# Shaping a minibinder for ribosomal protein bL9

The target is large ribosomal subunit protein bL9 from Actinomycetota.

Target sequence: MSAKLILTEDIAGLGYKGEVVEVAPGYARNYLIPRNKAVKATPRAIAHVQALKQAKLAEFLRLKSDAEQIATKLVGKMVVIAARASEAGNLYGSVGAKDVVEAVRRDTGFNLEEQHVVLETPIRQVGTFPITISPHEEVQFPITVDVYPAEEQ

Starting minibinder: MSEEESEEKLEKIMKLLREFIERFIEIVENLLKNFEEEDEEEDEEERERKLEKRIEEAFLRYFKRFLWRLRKAQ

Here is the predicted structure of the unmutated complex.
């Protein structure tokens, strides 16, 4: 005979927080439940947790599919940014994730978010820079950002 | 400058020009695709004017980049 529980914390060798596990009744009653490591998995609670897991997985996969479509259209594309620079090619300011998002939007029409642009340090000189775009944790692809000196008005 | 050096420079210039034209056409295609897919709540004349302005701005950005690359190639 076994007891069905929902874990309230990760337990090595048994499962992760939020999982439904089957354990010996004595283990449940004398260790897991008294120490707040698990709660009784009523049939209603089990069904609810499974529905939440399925919804979360479906959302994760839907977002991944959307990101893959973006990747198909943007991978390897070049976007161009004009920035004020010295004769030596050093920018007076910098080019950051916000500027990359704007350049992608105006050249391709795709709306990225700043967190989707993997840019550890701002670009501070003219040149051609490979930039990684990651719209989803399982989707990454490169684009090229080409920074050229703007003419002063 | 030798005839061979002059021919090589012309080839580089034509390559840069071809790249500019190809990139500009690609940008225009993207802008037209998005124009057809965008919301119809705005006035059609204003939508067309905004599209024309975006095309003009893209031309200037990529043409100025082409000019800069042309100077750098000398």
């Amino acid at each position: 005979m076994s007891a069905k529980l929902i874990l309230t914390e990760d337990i090595a060798g048994l499962g992760y927080k939020g999982e439904v596990v089957e354990v010996a009744p004595g283990y449940a009653r004398n260790y897991l439940i008294p120490r707040n490591k698990a709660v009784k998995a009523t049939p209603r609670a089990i069904a609810h947790v499974q529905a939440l897991k399925q919804a979360k997985l479906a959302e994760f996969l839907r977002l991944k599919s959307d990101a893959e479509q973006i990747a198909t259209k943007l991978v390897g594309k070049m976007v161009v940014i004009a920035a004020r620079a010295s004769e030596a090619g050093n920018l007076y300011g910098s080019v950051g994730a916000k500027d990359v998002v704007e350049a992608v939007r105006r050249d391709t029409g795709f709306n990225l978010e700043e967190q989707h642009v993997v840019l550890e340090t701002p670009i501070r000189q003219v040149g051609t820079f490979p930039i990684t775009i990651s719209p989803h944790e399982e989707v990454q692809f490169p684009i090229t950002v080409d920074v050229y000196p703007a003419e002063e008005q | 400058m030798s005839e061979e050096e002059s021919e090589e420079k012309l080839e580089k210039i034509m390559k840069l020009l071809r790249e500019f034209i190809e990139r500009f056409i690609e940008i225009v295609e993207n802008l037209l695709k998005n124009f057809e897919e965008e919301d119809e709540e705005e006035d059609e004349e204003e939508r067309e004017r905004k599209l024309e302005k975006r095309i003009e701005e893209a031309f200037l950005r990529y043409f100025k980049r082409f000019l800069w690359r042309l100077r750098k190639a000398q």

All structures and binding effects described here are inferred by computation, not observed in experiments.

## Away from the contact surface

The first candidate combines E40S, in the binder's loop, with E48L, in its second helix. Neither glutamate has a steady contact with the target. Against the starting design, the pair likely ties on binding and is not kept. Ser40 and Leu48 make no lasting contact either, which probably explains the tie.

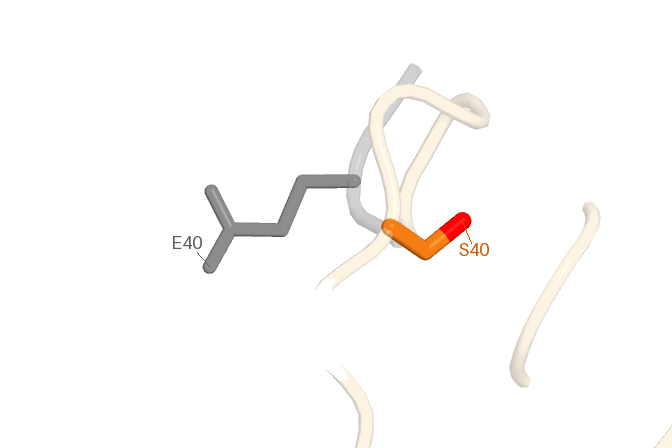
E40S, with no target residue near enough to draw; close-ups show the old side chain in gray, the new one in orange and target residues in blue. Each close-up shows one of several predicted models, with close polar atoms joined by dashes; the text counts only contacts that most of the models share.

## The salt bridges to target Lys77 and Asp146

Next come E26K and R65Q. Binder Glu26, on the first helix, packs against target Lys77 and forms a salt bridge with it. Binder Arg65, on the second, pairs with target Asp146 and lies against Met78, Val80 and Tyr148. This binder is predicted to bind less avidly than the running best, and it is dropped. Its position on the target is uncertain. A lysine facing target Lys77 could turn attraction into repulsion, though this candidate cannot separate the two substitutions.

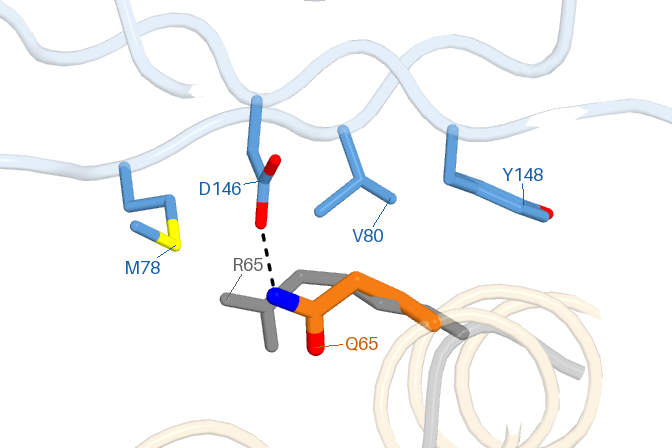
R65Q, with target Met78, Val80, Asp146 and Tyr148.

E26D alone shortens the side chain facing target Lys77 while preserving its negative charge. The modelled complex binds about as tightly as the running best, so the starting design stays. Binder Asp26 loses the packing but retains the salt bridge, suggesting that charge matters more here than length.

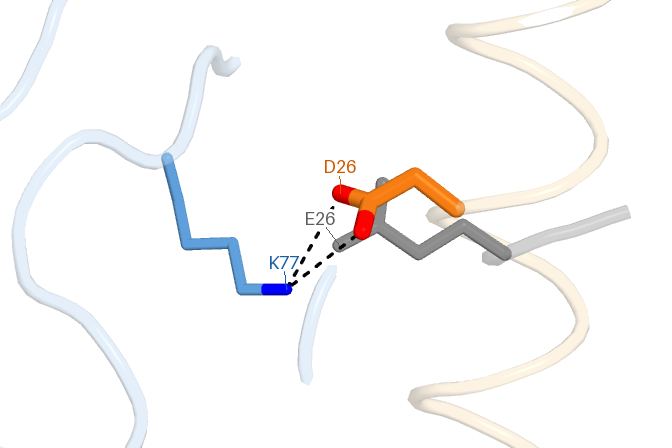
E26D beside target Lys77.

## Around target Asp107

I27V trims a carbon from binder Ile27, a first-helix residue that rests against target Asp107. The model says this strengthens the interface, and the candidate becomes the running best. Val27 touches the same aspartate, so the contacts do not explain the gain. Perhaps the smaller side chain lets the helix settle more comfortably.

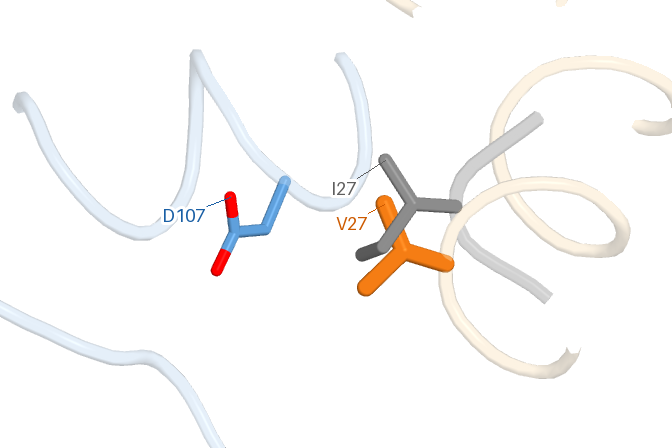
I27V beside target Asp107.

V27F puts an aromatic ring at that same spot, and R61T accompanies it. Binder Arg61, on the second helix, forms a salt bridge with target Asp107, packs against Arg106 despite their shared charge, and hydrogen-bonds through its backbone to Tyr148. This form is predicted to perform far worse than the running best and is discarded. No reliable bound arrangement emerges. Crowding by phenylalanine and loss of the salt bridge are both plausible causes.

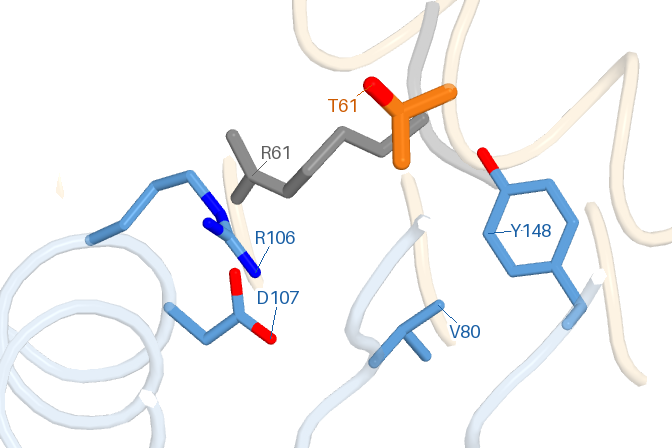
R61T, with target Val80, Arg106, Asp107 and Tyr148.

L31W, R61E and Y62F arrive together. Binder Leu31, on the first helix, grazes the target from Arg106 to Gly109. Binder Arg61 pairs with target Asp107, while its neighbor Tyr62 hydrogen-bonds to that aspartate and packs against it and target Val80. In the prediction, the trio seems to hurt binding badly, and it is set aside. The binder cannot be placed with confidence. Chemistry suggests several possible culprits: tryptophan adds bulk, glutamate brings a negative charge toward Asp107, and phenylalanine lacks the hydrogen-bonding hydroxyl.

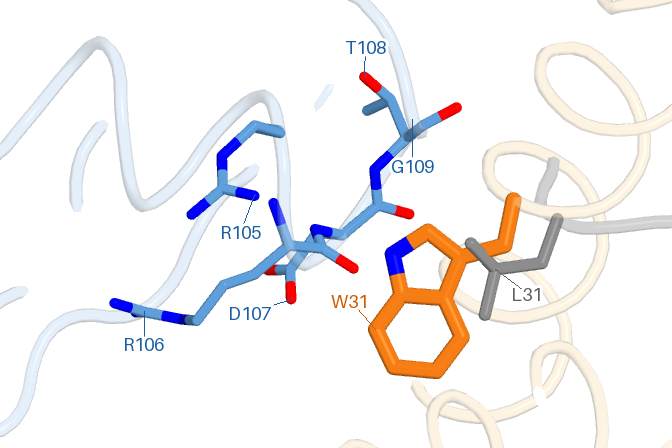
L31W, laid onto the earlier design's pose, with target Arg105, Arg106, Asp107, Thr108 and Gly109.

## The target's strands and nearby Lys77

The next candidate pairs E26D with R65Q. In the running best, binder Glu26 and Arg65 form salt bridges with target Lys77 and Asp146 respectively, and Arg65 also touches target Val80 and Tyr148. The pair likely ties on predicted binding and is not adopted. Asp26 preserves its bridge, while Gln65 keeps the packing and hydrogen-bonds to Asp146. Elsewhere, binder Asn34 loses a hydrogen bond to the backbone of target Thr108. Glutamine appears to be an adequate stand-in, which makes E26K the likelier cause of the earlier E26K and R65Q loss.

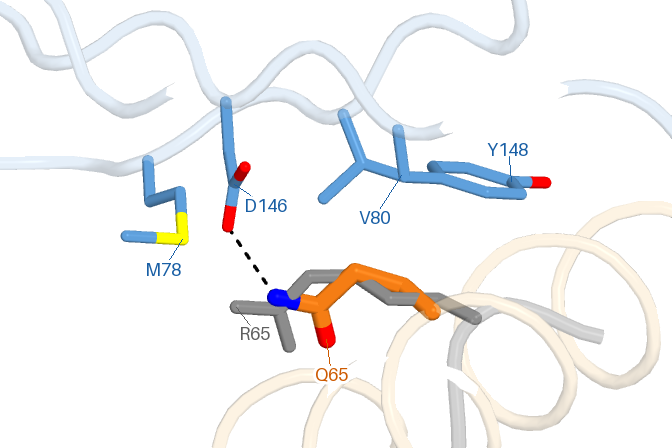
R65Q among target Met78, Val80, Asp146 and Tyr148.

R54Q and Y62H both alter the second helix. Binder Arg54 has no steady partner, whereas Tyr62 spans target Val80 and Asp107. This binder is expected to bind more avidly than the running best, and both substitutions carry forward. His62 retains the Val80 packing and the hydrogen bond to Asp107. Binder Arg61 gains a hydrogen bond to the backbone of target Arg106, and binder Asn34 trades its bond to target Thr108 for packing against Gly109. A smaller ring that still hydrogen-bonds may seat better, but R54Q could also contribute.

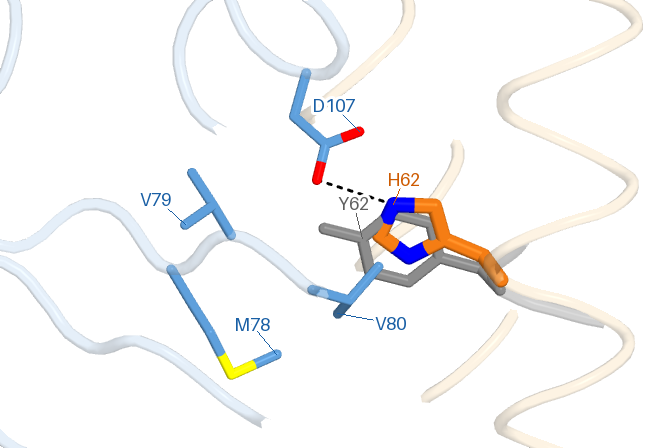
Y62H, with target Met78, Val79, Val80 and Asp107.

L16A changes a first-helix residue with no steady target contact, while W68Y changes a second-helix tryptophan lying across target Val126, Tyr148 and Pro149. The modelled complex binds less tightly than the running best, so neither is kept. Tyr68 reaches Tyr148 and Pro149 but misses Val126. Binder Glu26 gains a salt bridge to target Lys77, and binder Lys64 packs against Tyr148, apparently without compensating. Reduced hydrophobic coverage is a reasonable explanation, although L16A might affect the binder's own fold.

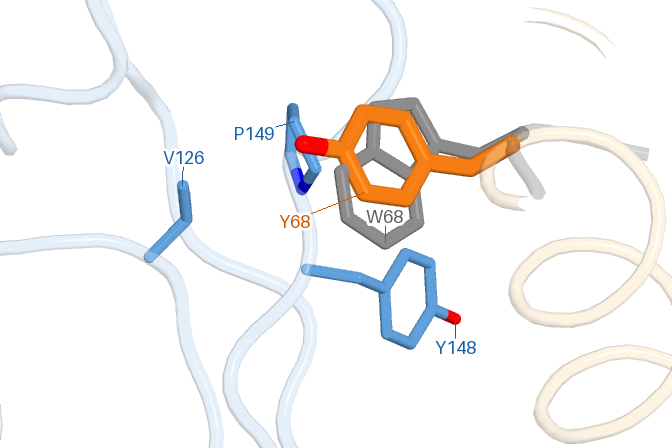
W68Y, with target Val126, Tyr148 and Pro149.

E26D now returns alone, in a design where binder Glu26 only brushes target Lys77. The model says the interface stays about as strong, and the running best is unchanged. Asp26 does form a salt bridge with Lys77. Such a pair may add little because both charges give up favorable interactions with water to make it.

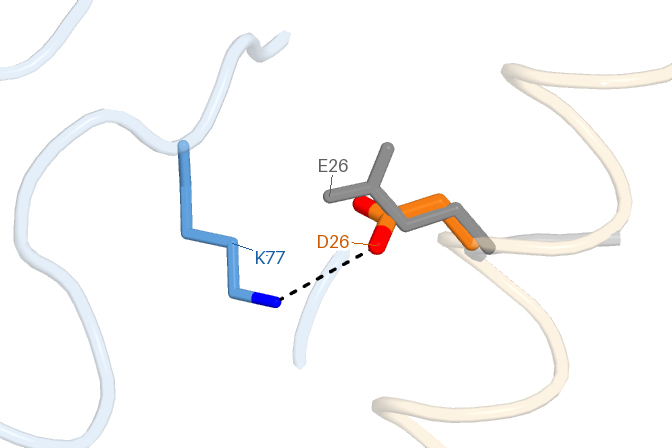
E26D and target Lys77.

E37N and W68L change one residue on each helix. Binder Glu37 forms a salt bridge with target Lys73, and binder Trp68 covers target Val126, Tyr148 and Pro149. This form is computed to perform far worse than the running best and is dropped. There is no trustworthy pose to inspect. Together with the tyrosine candidate, it suggests that position 68 benefits from a broad ring, but removing Glu37's charge may matter too.

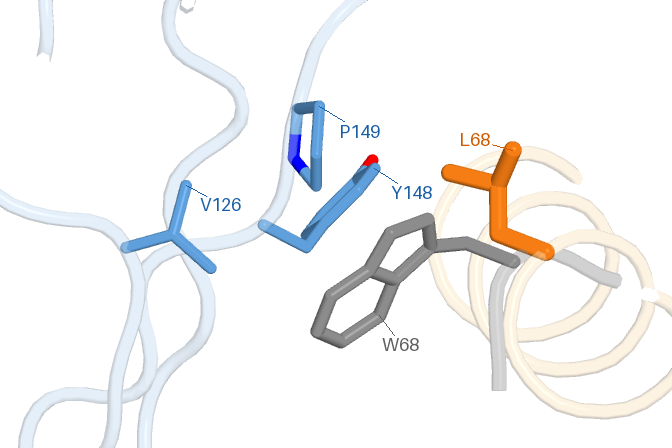
W68L, laid onto the earlier design's pose, with target Val126, Tyr148 and Pro149.

## Target Val80 and the stretch from Asp107 to Gly109

H62E replaces the binder histidine that touches target Val80 and hydrogen-bonds to Asp107. Alongside it, R65F replaces the arginine that pairs with target Asp146 and rests on Val80 and Tyr148. By the prediction, the pair seems to hurt binding severely, and it goes no further. Glu62 puts a negative charge close to Asp107, while Phe65 packs against target Met78, Val80, Asp146 and Tyr148 without a salt bridge. The first helix also rearranges its contacts: among other shifts, binder Val27 leaves Asp107 and binder Asn30 leaves target Lys77. Repulsion at position 62 is a likely contributor.

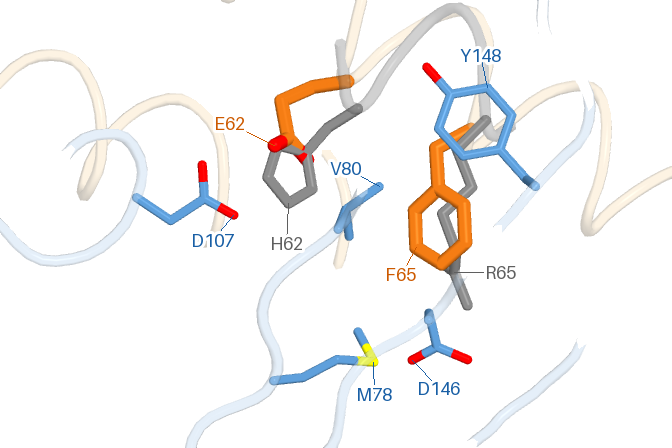
R65F and H62E, with target Met78, Val80, Asp107, Asp146 and Tyr148.

N30Q lengthens binder Asn30, a first-helix residue that hydrogen-bonds to target Lys77 and packs against it and Thr108. H62K accompanies it, replacing the ring beside target Val80 and Asp107. Against the running best, the pair likely loses heavily on predicted binding and is rejected. The model finds no dependable placement. Lysine might seem a natural partner for Asp107, but it may lack the shape this site needs, or the longer Gln30 may crowd its neighbors.

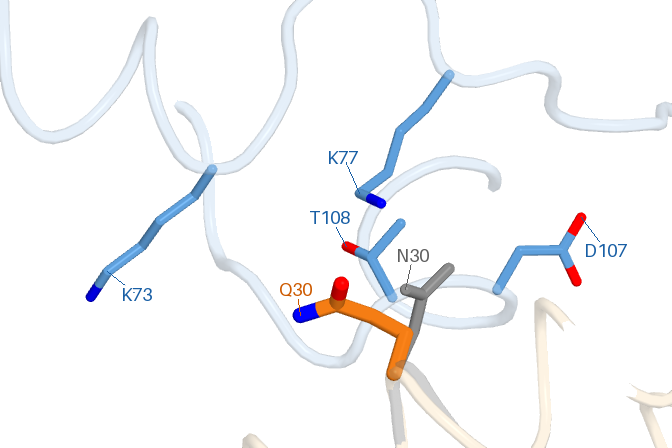
N30Q, laid onto the earlier design's pose, with target Lys73, Lys77, Asp107 and Thr108.

N30S and N34S shorten binder residues a helical turn apart. Asn30 contacts target Lys77 and Thr108, and Asn34 rests on target Gly109. This binder is predicted to bind more avidly and becomes the running best. Ser30 keeps the Lys77 hydrogen bond and the Thr108 packing. Ser34 still touches Gly109 and adds a hydrogen bond to the backbone of Thr108. Small polar side chains seem to suit this place where a target helix gives way to a loop, though neither serine can be credited alone.

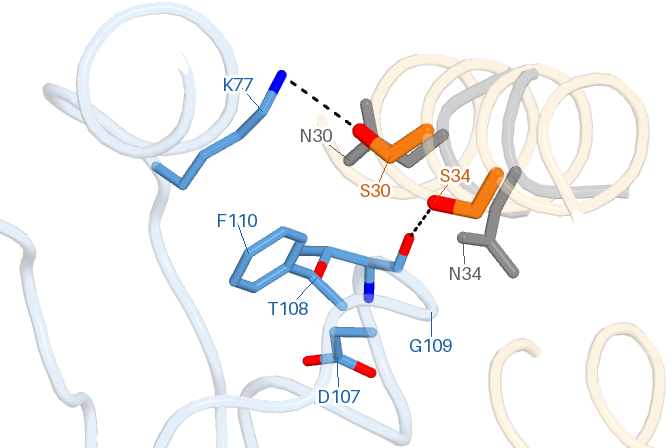
N30S and N34S, with target Lys77, Asp107, Thr108, Gly109 and Phe110.

## Around target Met78

R23F and R65F replace two binder arginines that touch target Met78, one from each helix. Arg65 also contacts target Val80 and Tyr148 and pairs with Asp146. The modelled complex binds about as tightly as the running best, so both arginines stay. Phe23 touches Met78, and Phe65 lies against Val80, Asp146 and Tyr148. A hydrogen bond to the backbone of target Arg106 passes from binder Arg61 to Gln54. Packing at position 65 appears sufficient without a salt bridge, which points toward H62E as the main problem in the earlier candidate containing R65F.

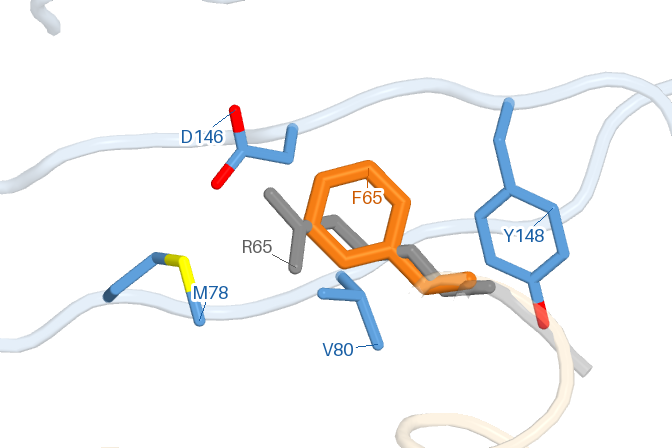
R65F, with target Met78, Val80, Asp146 and Tyr148.

Another candidate combines R23N, E26D and R71K. Binder Arg23 rests on target Met78, while Glu26 and the second helix's Arg71 have no steady target contact in this design. This form is predicted to perform better than the running best, and all three substitutions are kept. Asn23 still touches Met78, Asp26 forms a salt bridge with target Lys77, and Lys71 has no lasting partner. Binder Arg61 loses its hydrogen bond to the backbone of target Arg106. Because E26D alone only ties in earlier designs, its bridge is an incomplete explanation. Removing Arg23's positive charge near Lys77 may help, but the effects are not isolated.

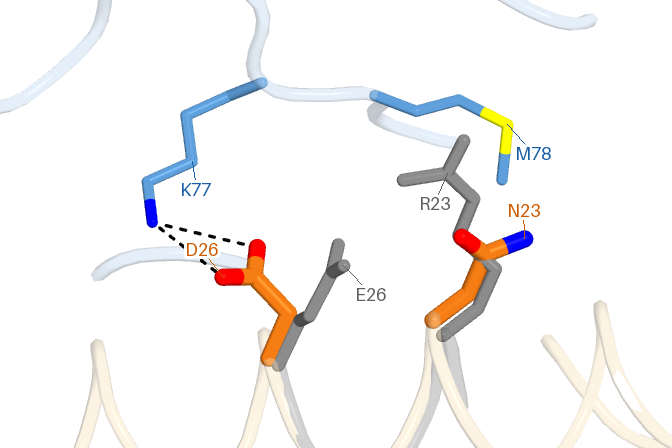
R23N and E26D, with target Lys77 and Met78.

## The whole interface

That candidate is the overall best. It carries R23N, E26D, I27V, N30S, N34S, R54Q, Y62H and R71K, has a confidently modelled interface, and is predicted to bind far better than the starting design.

Final sequence: MSEEESEEKLEKIMKLLREFIENFIDVVESLLKSFEEEDEEEDEEERERKLEKQIEEAFLRHFKRFLWRLKKAQ

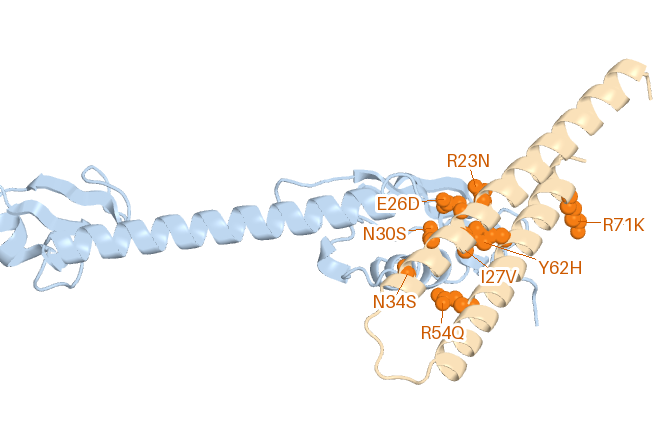
The final complex, with the target in pale blue, the binder in pale orange and side chains that differ from the start as orange spheres.

## What bL9 wants from a binder

Along the binder's first helix, the predictions favor compact side chains. Val27 sits against target Asp107, and it is the only improvement traced to a single substitution. Binder Ser30 and Ser34 hydrogen-bond to target Lys77 and the Thr108 backbone, with binder Leu31 packing alongside. Acidic residues at binder positions 26 and 37 meet target Lys77 and Lys73, while position 23 can touch target Met78 with quite varied side chains.

On the second helix, the predictions favor Arg61 and His62 as partners for target Asp107, and the broad ring of Trp68 over target Val126, Tyr148 and Pro149. Binder position 65 is more forgiving: arginine, glutamine and phenylalanine can each cover target Val80, Asp146 and Tyr148.

The predictions argue against a positive charge at binder position 26, large aromatics at 27 or 31, a longer side chain at 30, replacing Arg61 or Glu37, glutamate or lysine at 62, and anything smaller than tryptophan at 68. Each warning comes from a candidate with several substitutions, so the combined pattern is the safer guide: keep the first helix's contacts compact, give target Asp107 well-shaped polar partners, and cover the patch around target Tyr148.